Nanobody design against ribosomal protein uL30

A tryptophan, set on a helix among charged side chains, was the landmark of this site on the large ribosomal subunit protein uL30 from Actinomycetes. All structures here, and all gains, losses and neutral effects, were estimated by computation rather than measured.

Target sequence: MSQLKITQVRSTIGARWKQRESLRTLGLRRIRHSVIREDNPQTRGLIAVVSHLVEVAPADASSAGTGGSKK

Starting nanobody: EVQLVESGGGLVQPGGSLRLSCAASGRTSSTIAMAWYRQAPGKGRELVAGIFSDGDTEYADSVKGRFTISRDNAKNTLYLQMNSLRPEDTAVYYCVALVLEPGPYNPSPYYPNDYWGQGTLVTVSS

Structure prediction before any mutation:
């Protein structure tokens, strides 16, 4: 049920082979691209290897979203 | 726990061909990429060719057009077809697999870990 929105926020320039393959396995190919993945041990381990290249947020079904800037 | 066993290395004349094989055993279903690296005397290890989980391949510029990486998923075997061999291709060739495994804690995420074979020597000389 739990899902994660994973967004690539840095390029793969200088990334090691393990890191490039982890992004590819997540489905991330380019900066500012996002994927929705199940929150499971495999996804968490891949994220950990590339934690400096991505941002992760909960992707609960629409009900969790608070849109826009809120100040 | 994945084991990699390389074979097919040996002595070959310049212009010759060799086919390296790498048999993978153990928990191979979580393998997300495989590759061949090589290490020439006095140099560091360098990527020769890789094959990724989506089937995409990658080659070092020095081997493009001469080497072909392939994988037989039914046999869990990685191949490197090396043609038009040159003396500068002389090196120990290593099979490498990137495998998604749980960490040491319980419960744990599954981390990509690399496994290396023992290497097979390729010598290209008259």
């Amino acid at each position: 049920m739990s899902q994660l929105k994973i967004t690539q926020v840095r390029s793969t320039i200088g990334a090691r082979w393990k890191q490039r393959e982890s992004l590819r396995t997540l489905g991330l190919r380019r900066i500012r691209h996002s994927v929705i993945r199940e929150d499971n041990p495999q996804t968490r381990g891949l994220i950990a290897v590339v934690s400096h290249l991505v941002e992760v947020a909960p992707a609960d079904a629409s009900s969790a979203g608070t849109g826009g800037s809120k100040k | 726990e994945v084991q990699l066993v390389e074979s097919g290395g040996g002595l070959v004349q310049p212009g010759g061909s060799l086919r390296l094989s790498c048999a993978a055993s153990g928990r191979t279903s979580s393998t997300i990429a495989m590759a061949w690296y090589r290490q020439a005397p006095g140099k560091g290890r360098e990527l020769v060719a890789g094959i990724f989980s989506d089937g995409d391949t990658e080659y070092a510029d020095s081997v493009k057009g001469r080497f072909t990486i392939s994988r037989d998923n039914a046999k869990n075997t990685l191949y490197l077809q090396m043609n038009s061999l040159r003396p500068e291709d002389t090196a120990v060739y290593y099979c490498v697999a990137l495998v998604l495994e749980p960490g040491p804690y319980n419960p744990s995420p599954y981390y990509p870990n690399d496994y290396w074979g023992q290497g097979t020597l390729v010598t290209v000389s008259s």

Numbering is sequential along each chain, with no antibody scheme applied. At the start, the binder's Ala33, Ala35, Val96 and Leu98 gathered around target Trp17, while its Asp56, Glu58 and Asp114 formed salt bridges with target Arg24, Arg20 and Lys18, respectively. The long CDR3 loop also covered a second helical stretch of the target, from Pro41 to Val49. Each trial was made on the best design so far, the incumbent, and compared with it.

1. Ile32→Thr left the modelled interaction essentially unchanged. This CDR1 isoleucine had only brushed target Thr25 and Leu46, and the threonine brushed Glu21 instead. Binder Ser53 gained hydrogen bonds to target Glu21 and binder Phe52 met target Arg20, but with no net benefit the starting design remained the incumbent.

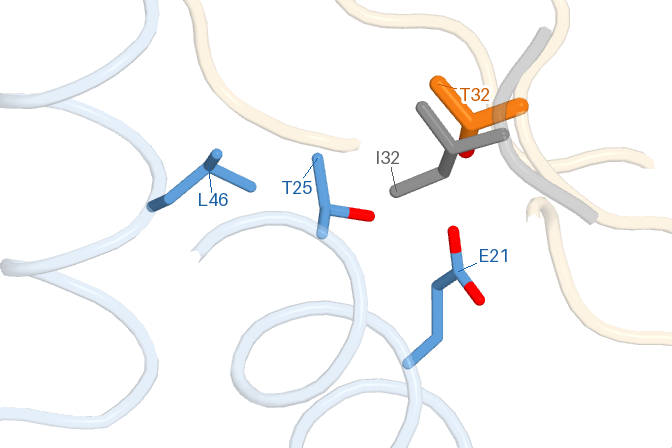
Ile32→Thr, with the old side chain in gray, the new one in orange, and target Glu21, Thr25 and Leu46 in blue. Throughout, dashed lines are the polar contacts of just the one model drawn; some don't hold up in repeat predictions, and the text doesn't count them.

2. Phe52→Gly made the modelled interaction much stronger. The CDR2 ring had rested against target Glu21 and Arg24, whereas glycine scarcely reached Glu21. Lost packing does not itself explain a gain, but a bulky hydrophobic ring may have crowded these charged residues or screened them from water. Gly52 was carried forward.

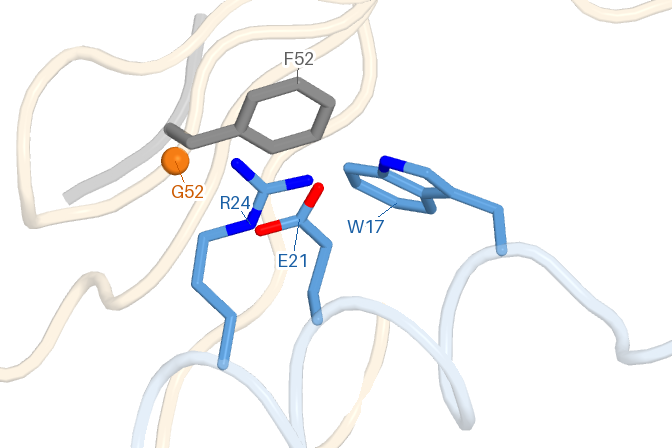
Phe52→Gly beside target Trp17, Glu21 and Arg24.

3. Ser108→Asp was computed to be favorable and was kept. The CDR3 serine had grazed target Pro41; aspartate packed against it, and neighboring binder Pro109 gained contact with target Gly45. The loop probably sat more snugly on this helix, and a negative charge may also have suited the nearby target Arg44.

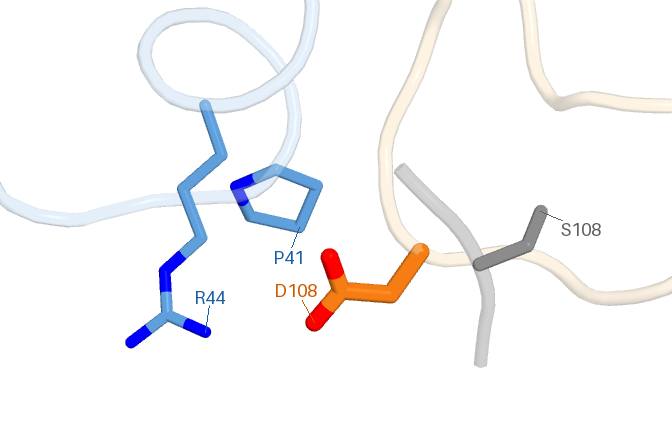
Ser108→Asp with target Pro41 and Arg44.

4. Asp56→Gly was neutral in silico, and the incumbent stood. The CDR2 aspartate had packed against target Arg24 and formed salt bridges with Arg24 and Arg29, while glycine kept only a faint touch on Arg24. Binder Asp54 picked up a bridge to that arginine, which may have offset the loss.

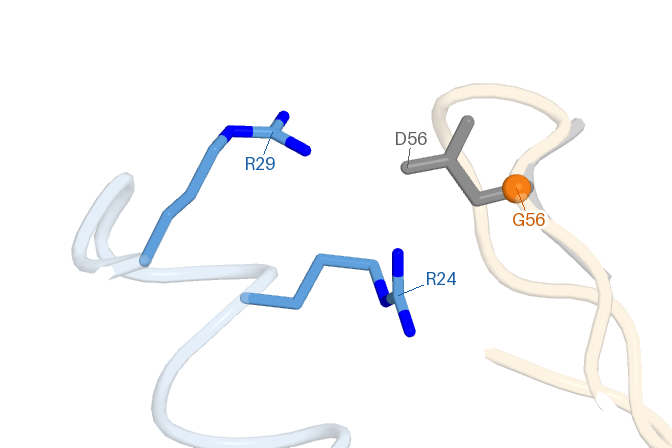
Asp56→Gly with target Arg24 and Arg29.

5. Pro102→Ala + Gly103→Asp + Asp108→Ser + Pro109→Tyr underperformed the incumbent in silico and was dropped. CDR3 positions 102 and 103 had no lasting target contact before or after. Serine loosened the contact with target Pro41, and tyrosine lay against target Arg44 alone, where proline had also covered Pro41 and Gly45. A poorer fit on this helix was a plausible cause, though no single replacement could be blamed.

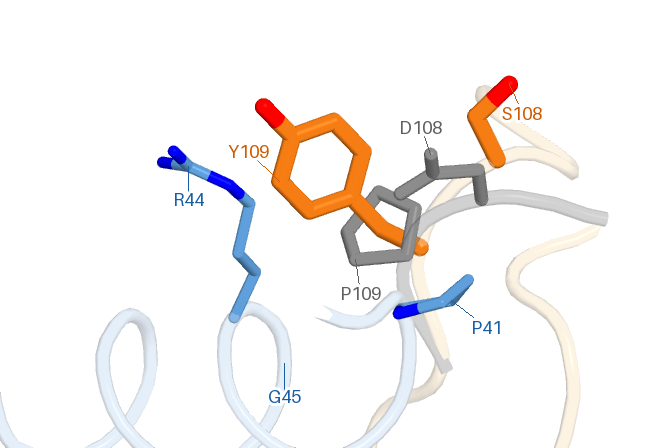
Pro109→Tyr and Asp108→Ser near target Pro41, Arg44 and Gly45.

6. Ile32→Leu + Ala33→Asp + Gly52→Asp + Glu58→Ser was computed to be strongly unfavorable. The variant could not be placed reliably on the target, so only the old contacts offered clues. Binder Ile32 had been peripheral, but Ala33 had packed against target Trp17 and Glu21, Gly52 had lain near that glutamate, and Glu58 had paired with target Arg20. Adding carboxylates beside a glutamate while removing a salt bridge could well have been costly.

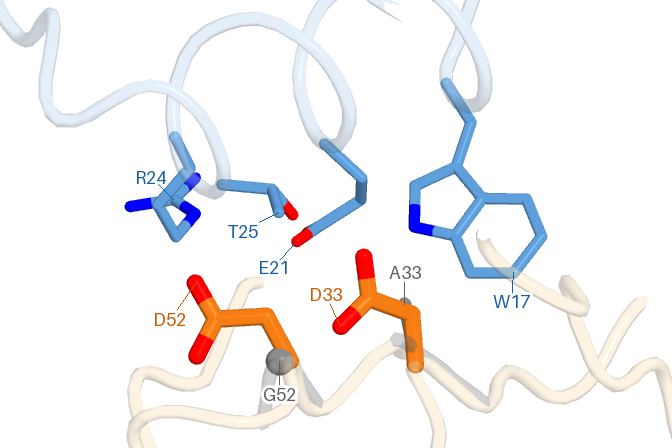
Ala33→Asp and Gly52→Asp, overlaid on the earlier design's pose, with target Trp17, Glu21, Arg24 and Thr25.

7. With Asp54→Leu + Val96→Ile + Tyr111→His + Pro112→Leu, the modelled interaction got stronger. Leu54 gave up a salt bridge to target Arg29, Ile96 touched target Trp17 less than valine had, and His111 lost a marginal contact with target Ala48. Leu112 preserved the proline's backbone hydrogen bond to target Lys18 and its packing against Lys18 and Val49. Elsewhere, binder Glu58 gained a bridge to target Arg24 and binder Tyr110 a hydrogen bond to target Gln42, while binder Pro109 left target Gly45. The benefit may have been indirect and could not be assigned to one replacement. All four entered the incumbent.

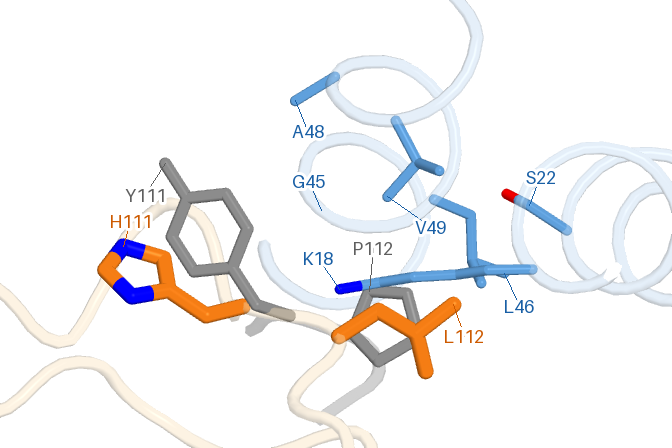
Pro112→Leu and Tyr111→His among target Lys18, Ser22, Gly45, Leu46, Ala48 and Val49.

8. Leu54→Asp, a reversion in CDR2, made no appreciable computed difference. Aspartate restored the salt bridge to target Arg29, which leucine had hardly reached, but binder Glu58 lost its bridge to target Arg24. The two effects may have cancelled, and Leu54 seemed unnecessary for the preceding gain, although it stayed in the incumbent.

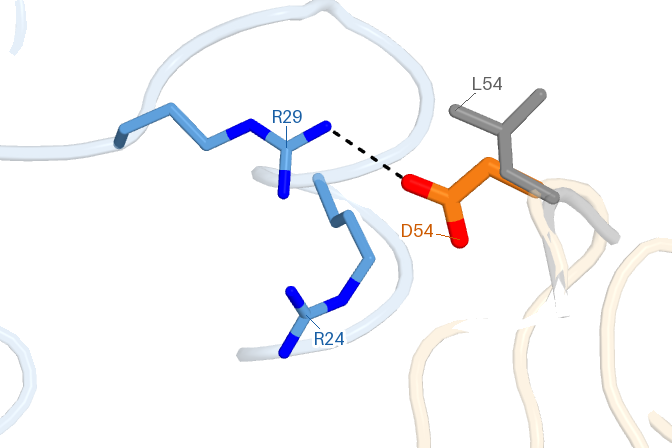
Leu54→Asp beside target Arg24 and Arg29.

9. Leu98→Val made the modelled interaction much weaker. This CDR3 leucine had spanned target Trp17, Lys18 and Glu21, and the shorter, β-branched valine no longer reached Glu21. Binder Ile32 also lost the packing it had by then acquired against target Thr25. New contacts from binder Leu112 to target Leu46 and from binder Asp114 to target Lys18 did not compensate, suggesting that leucine's reach or shape mattered.

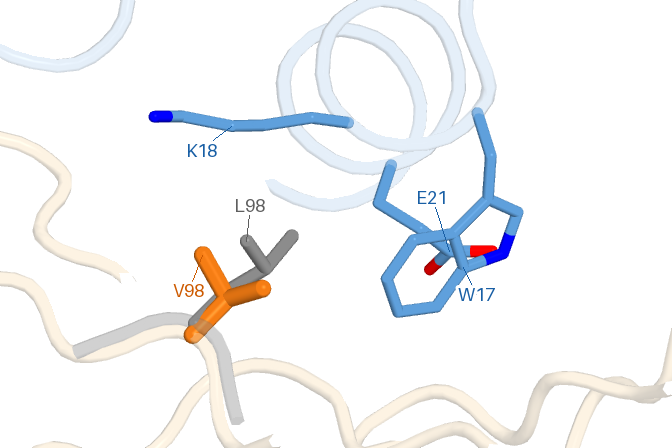
Leu98→Val with target Trp17, Lys18 and Glu21.

10. Met34→Leu performed on a par with the incumbent in silico and was not adopted. Both residues at this CDR1 position made only glancing contact with target Trp17, so exchanging one hydrophobic side chain for another presumably changed little at the interface.

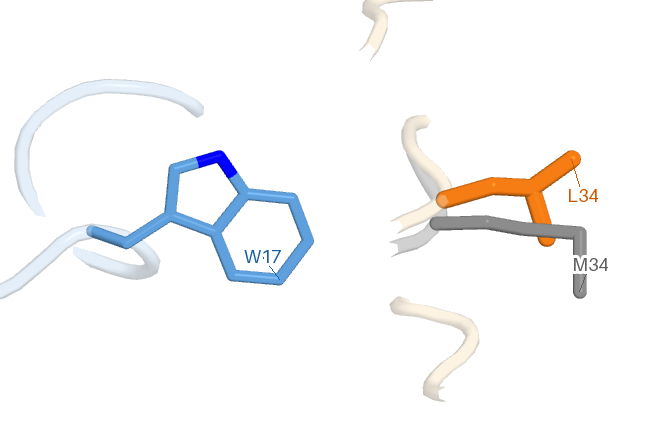
Met34→Leu near target Trp17.

11. Glu58→Asp + Leu98→Ile + Asp108→Ser + Pro109→Tyr underperformed by a wide margin in silico. Asp58 retained the bridges to target Arg20 and Arg24, but Ile98 lost contact with target Glu21. Ser108 surrendered both the packing on target Pro41 and a salt bridge that the incumbent's aspartate now made with target Arg44. Tyr109 came away from that arginine, and binder Tyr110 lost its backbone hydrogen bond with target Pro41. Losses on both helices probably added up.

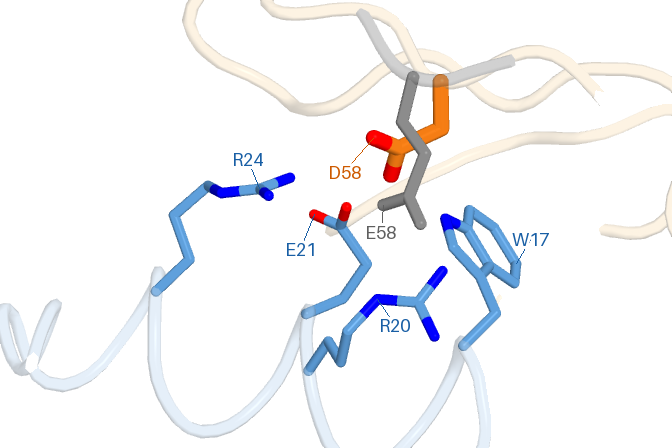
Glu58→Asp with target Trp17, Arg20, Glu21 and Arg24.

12. Ala33→Asn was computed to be highly unfavorable. Asparagine kept the alanine's contacts with target Trp17 and Glu21 and even added a hydrogen bond to Glu21, so the contacts did not explain the result. Perhaps the space was too tight for an amide, or stripping its water cost more than the new bond repaid.

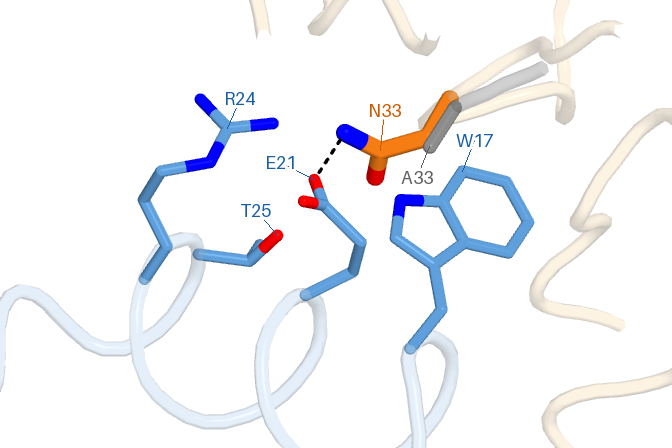
Ala33→Asn among target Trp17, Glu21, Arg24 and Thr25.

13. Leu98→Trp sharply weakened the modelled interaction. The indole still met target Trp17 and Lys18 but missed Glu21. Binder Leu100 gained contact with target Gly45, while binder Ile32 left target Thr25 and binder Glu58 drew away from target Glu21 and lost its bridge to Arg24. Such scattered changes suggested that the large ring altered how the nanobody sat.

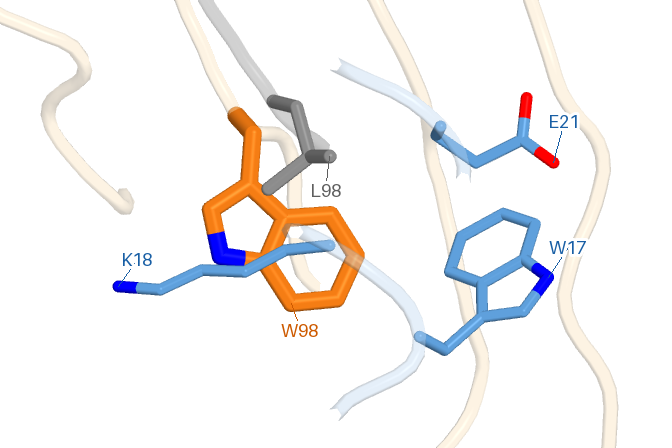
Leu98→Trp beside target Trp17, Lys18 and Glu21.

14. Ala35→Ile + Gly50→Val + Leu100→Phe + Tyr110→Asn greatly underperformed in silico, and no dependable model of the complex emerged. In the incumbent, Ala35 had packed against target Trp17 with Gly50 just in reach, so larger residues may have crowded the ring. Binder Leu100 had rested on target Gln42 and Leu46, and binder Tyr110 had packed against and hydrogen-bonded to target Pro41 and Gln42. Any of the four replacements could have contributed.

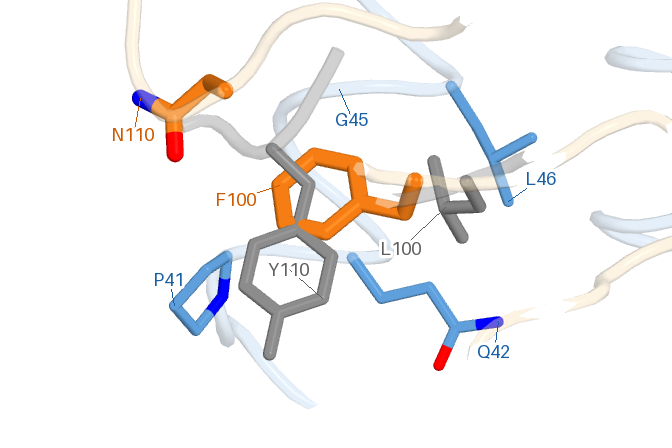
Tyr110→Asn and Leu100→Phe with target Pro41, Gln42, Gly45 and Leu46.

15. With Leu98→Asp, the modelled interaction became far weaker. Aspartate only skimmed target Trp17 and Lys18, forming no salt bridge with the lysine. As with tryptophan, binder Leu100 reached target Gly45, while binder Ile32 and Glu58 lost target Thr25 and Arg24, respectively. A short carboxylate was probably ill suited to a position between the target's indole and Glu21.

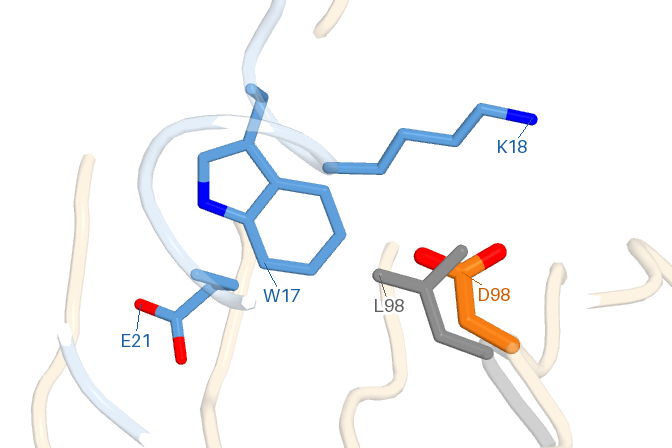
Leu98→Asp near target Trp17, Lys18 and Glu21.

16. Asp56→Ala had a neutral computed effect, leaving the incumbent in place. Alanine still packed against target Arg24, and losing the salt bridge to it also removed a like-charge approach to target Glu21. Together with the glycine result, this suggested that the charge at binder position 56 was dispensable.

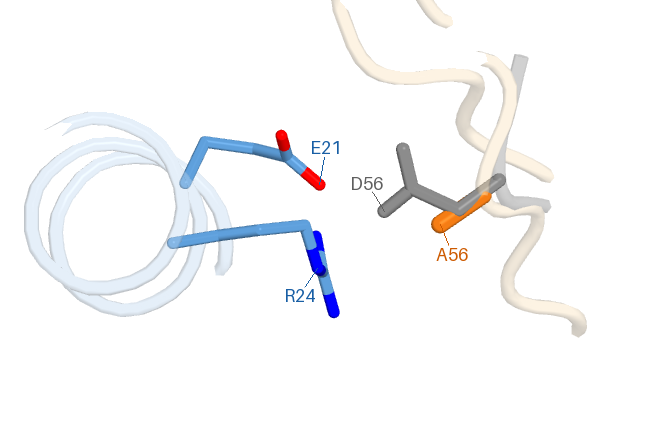
Asp56→Ala with target Glu21 and Arg24.

17. Leu98→Ile was computed to be unfavorable, though less so than the other single replacements here. Isoleucine maintained contact with target Trp17, Lys18 and Glu21, which may have softened the loss. Yet binder Ile32 again parted from target Thr25, as it had with valine, tryptophan and aspartate. Leucine's particular shape, beyond its size and hydrophobicity, appeared to help seat the binder.

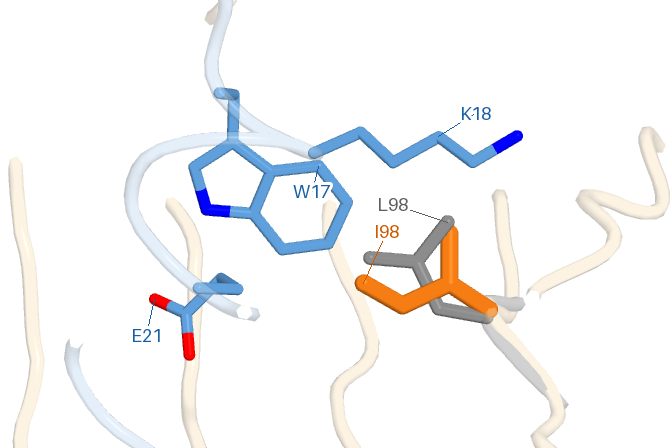
Leu98→Ile with target Trp17, Lys18 and Glu21.

The best design overall came from trial 7 and carried Phe52→Gly + Asp54→Leu + Val96→Ile + Ser108→Asp + Tyr111→His + Pro112→Leu. It far outperformed the starting nanobody in silico, and its interface was predicted with confidence.

Final nanobody: EVQLVESGGGLVQPGGSLRLSCAASGRTSSTIAMAWYRQAPGKGRELVAGIGSLGDTEYADSVKGRFTISRDNAKNTLYLQMNSLRPEDTAVYYCIALVLEPGPYNPDPYHLNDYWGQGTLVTVSS

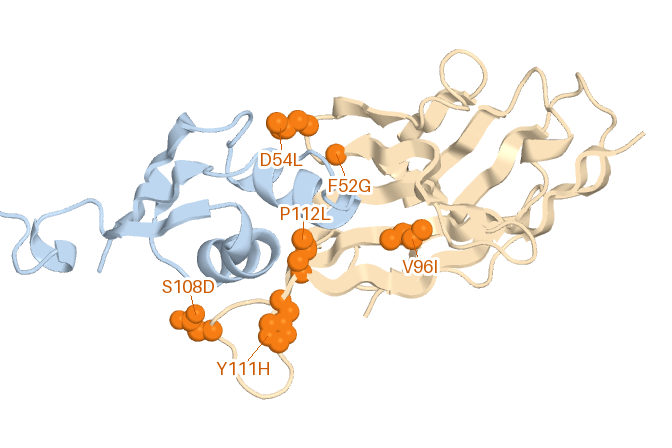
The final complex, with the target in pale blue, the binder in pale orange, and side chains that differ from the start as orange spheres.

Around target Trp17, the predictions favored a closely fitted, largely nonpolar cradle: small alanines at binder positions 33 and 35, framework Tyr37 and Leu47, and leucine at 98, reaching across to target Lys18 and Glu21. Beside that glutamate, they much preferred glycine to phenylalanine at binder position 52.

On the second helix, the favored design laid hydrophobic Leu100 against target Gln42 and Leu46, and Leu112 against target Val49. Its Asp108, Pro109 and Tyr110 held target Pro41, Gln42 and Arg44 through packing, hydrogen bonds and a salt bridge, with aspartate preferred to serine at 108. It also kept acidic Glu58 facing target Arg20 and Arg24, and Asp114 facing target Lys18, although neither was tested alone.

The predictions tolerated the single replacements tried at binder positions 32, 34, 54 and 56, and an extra salt bridge or hydrogen bond did not guarantee a gain. They argued against replacing Leu98, even with isoleucine, against a larger polar residue at 33, and against combinations that added bulk around the target's tryptophan or loosened CDR3 from target Pro41.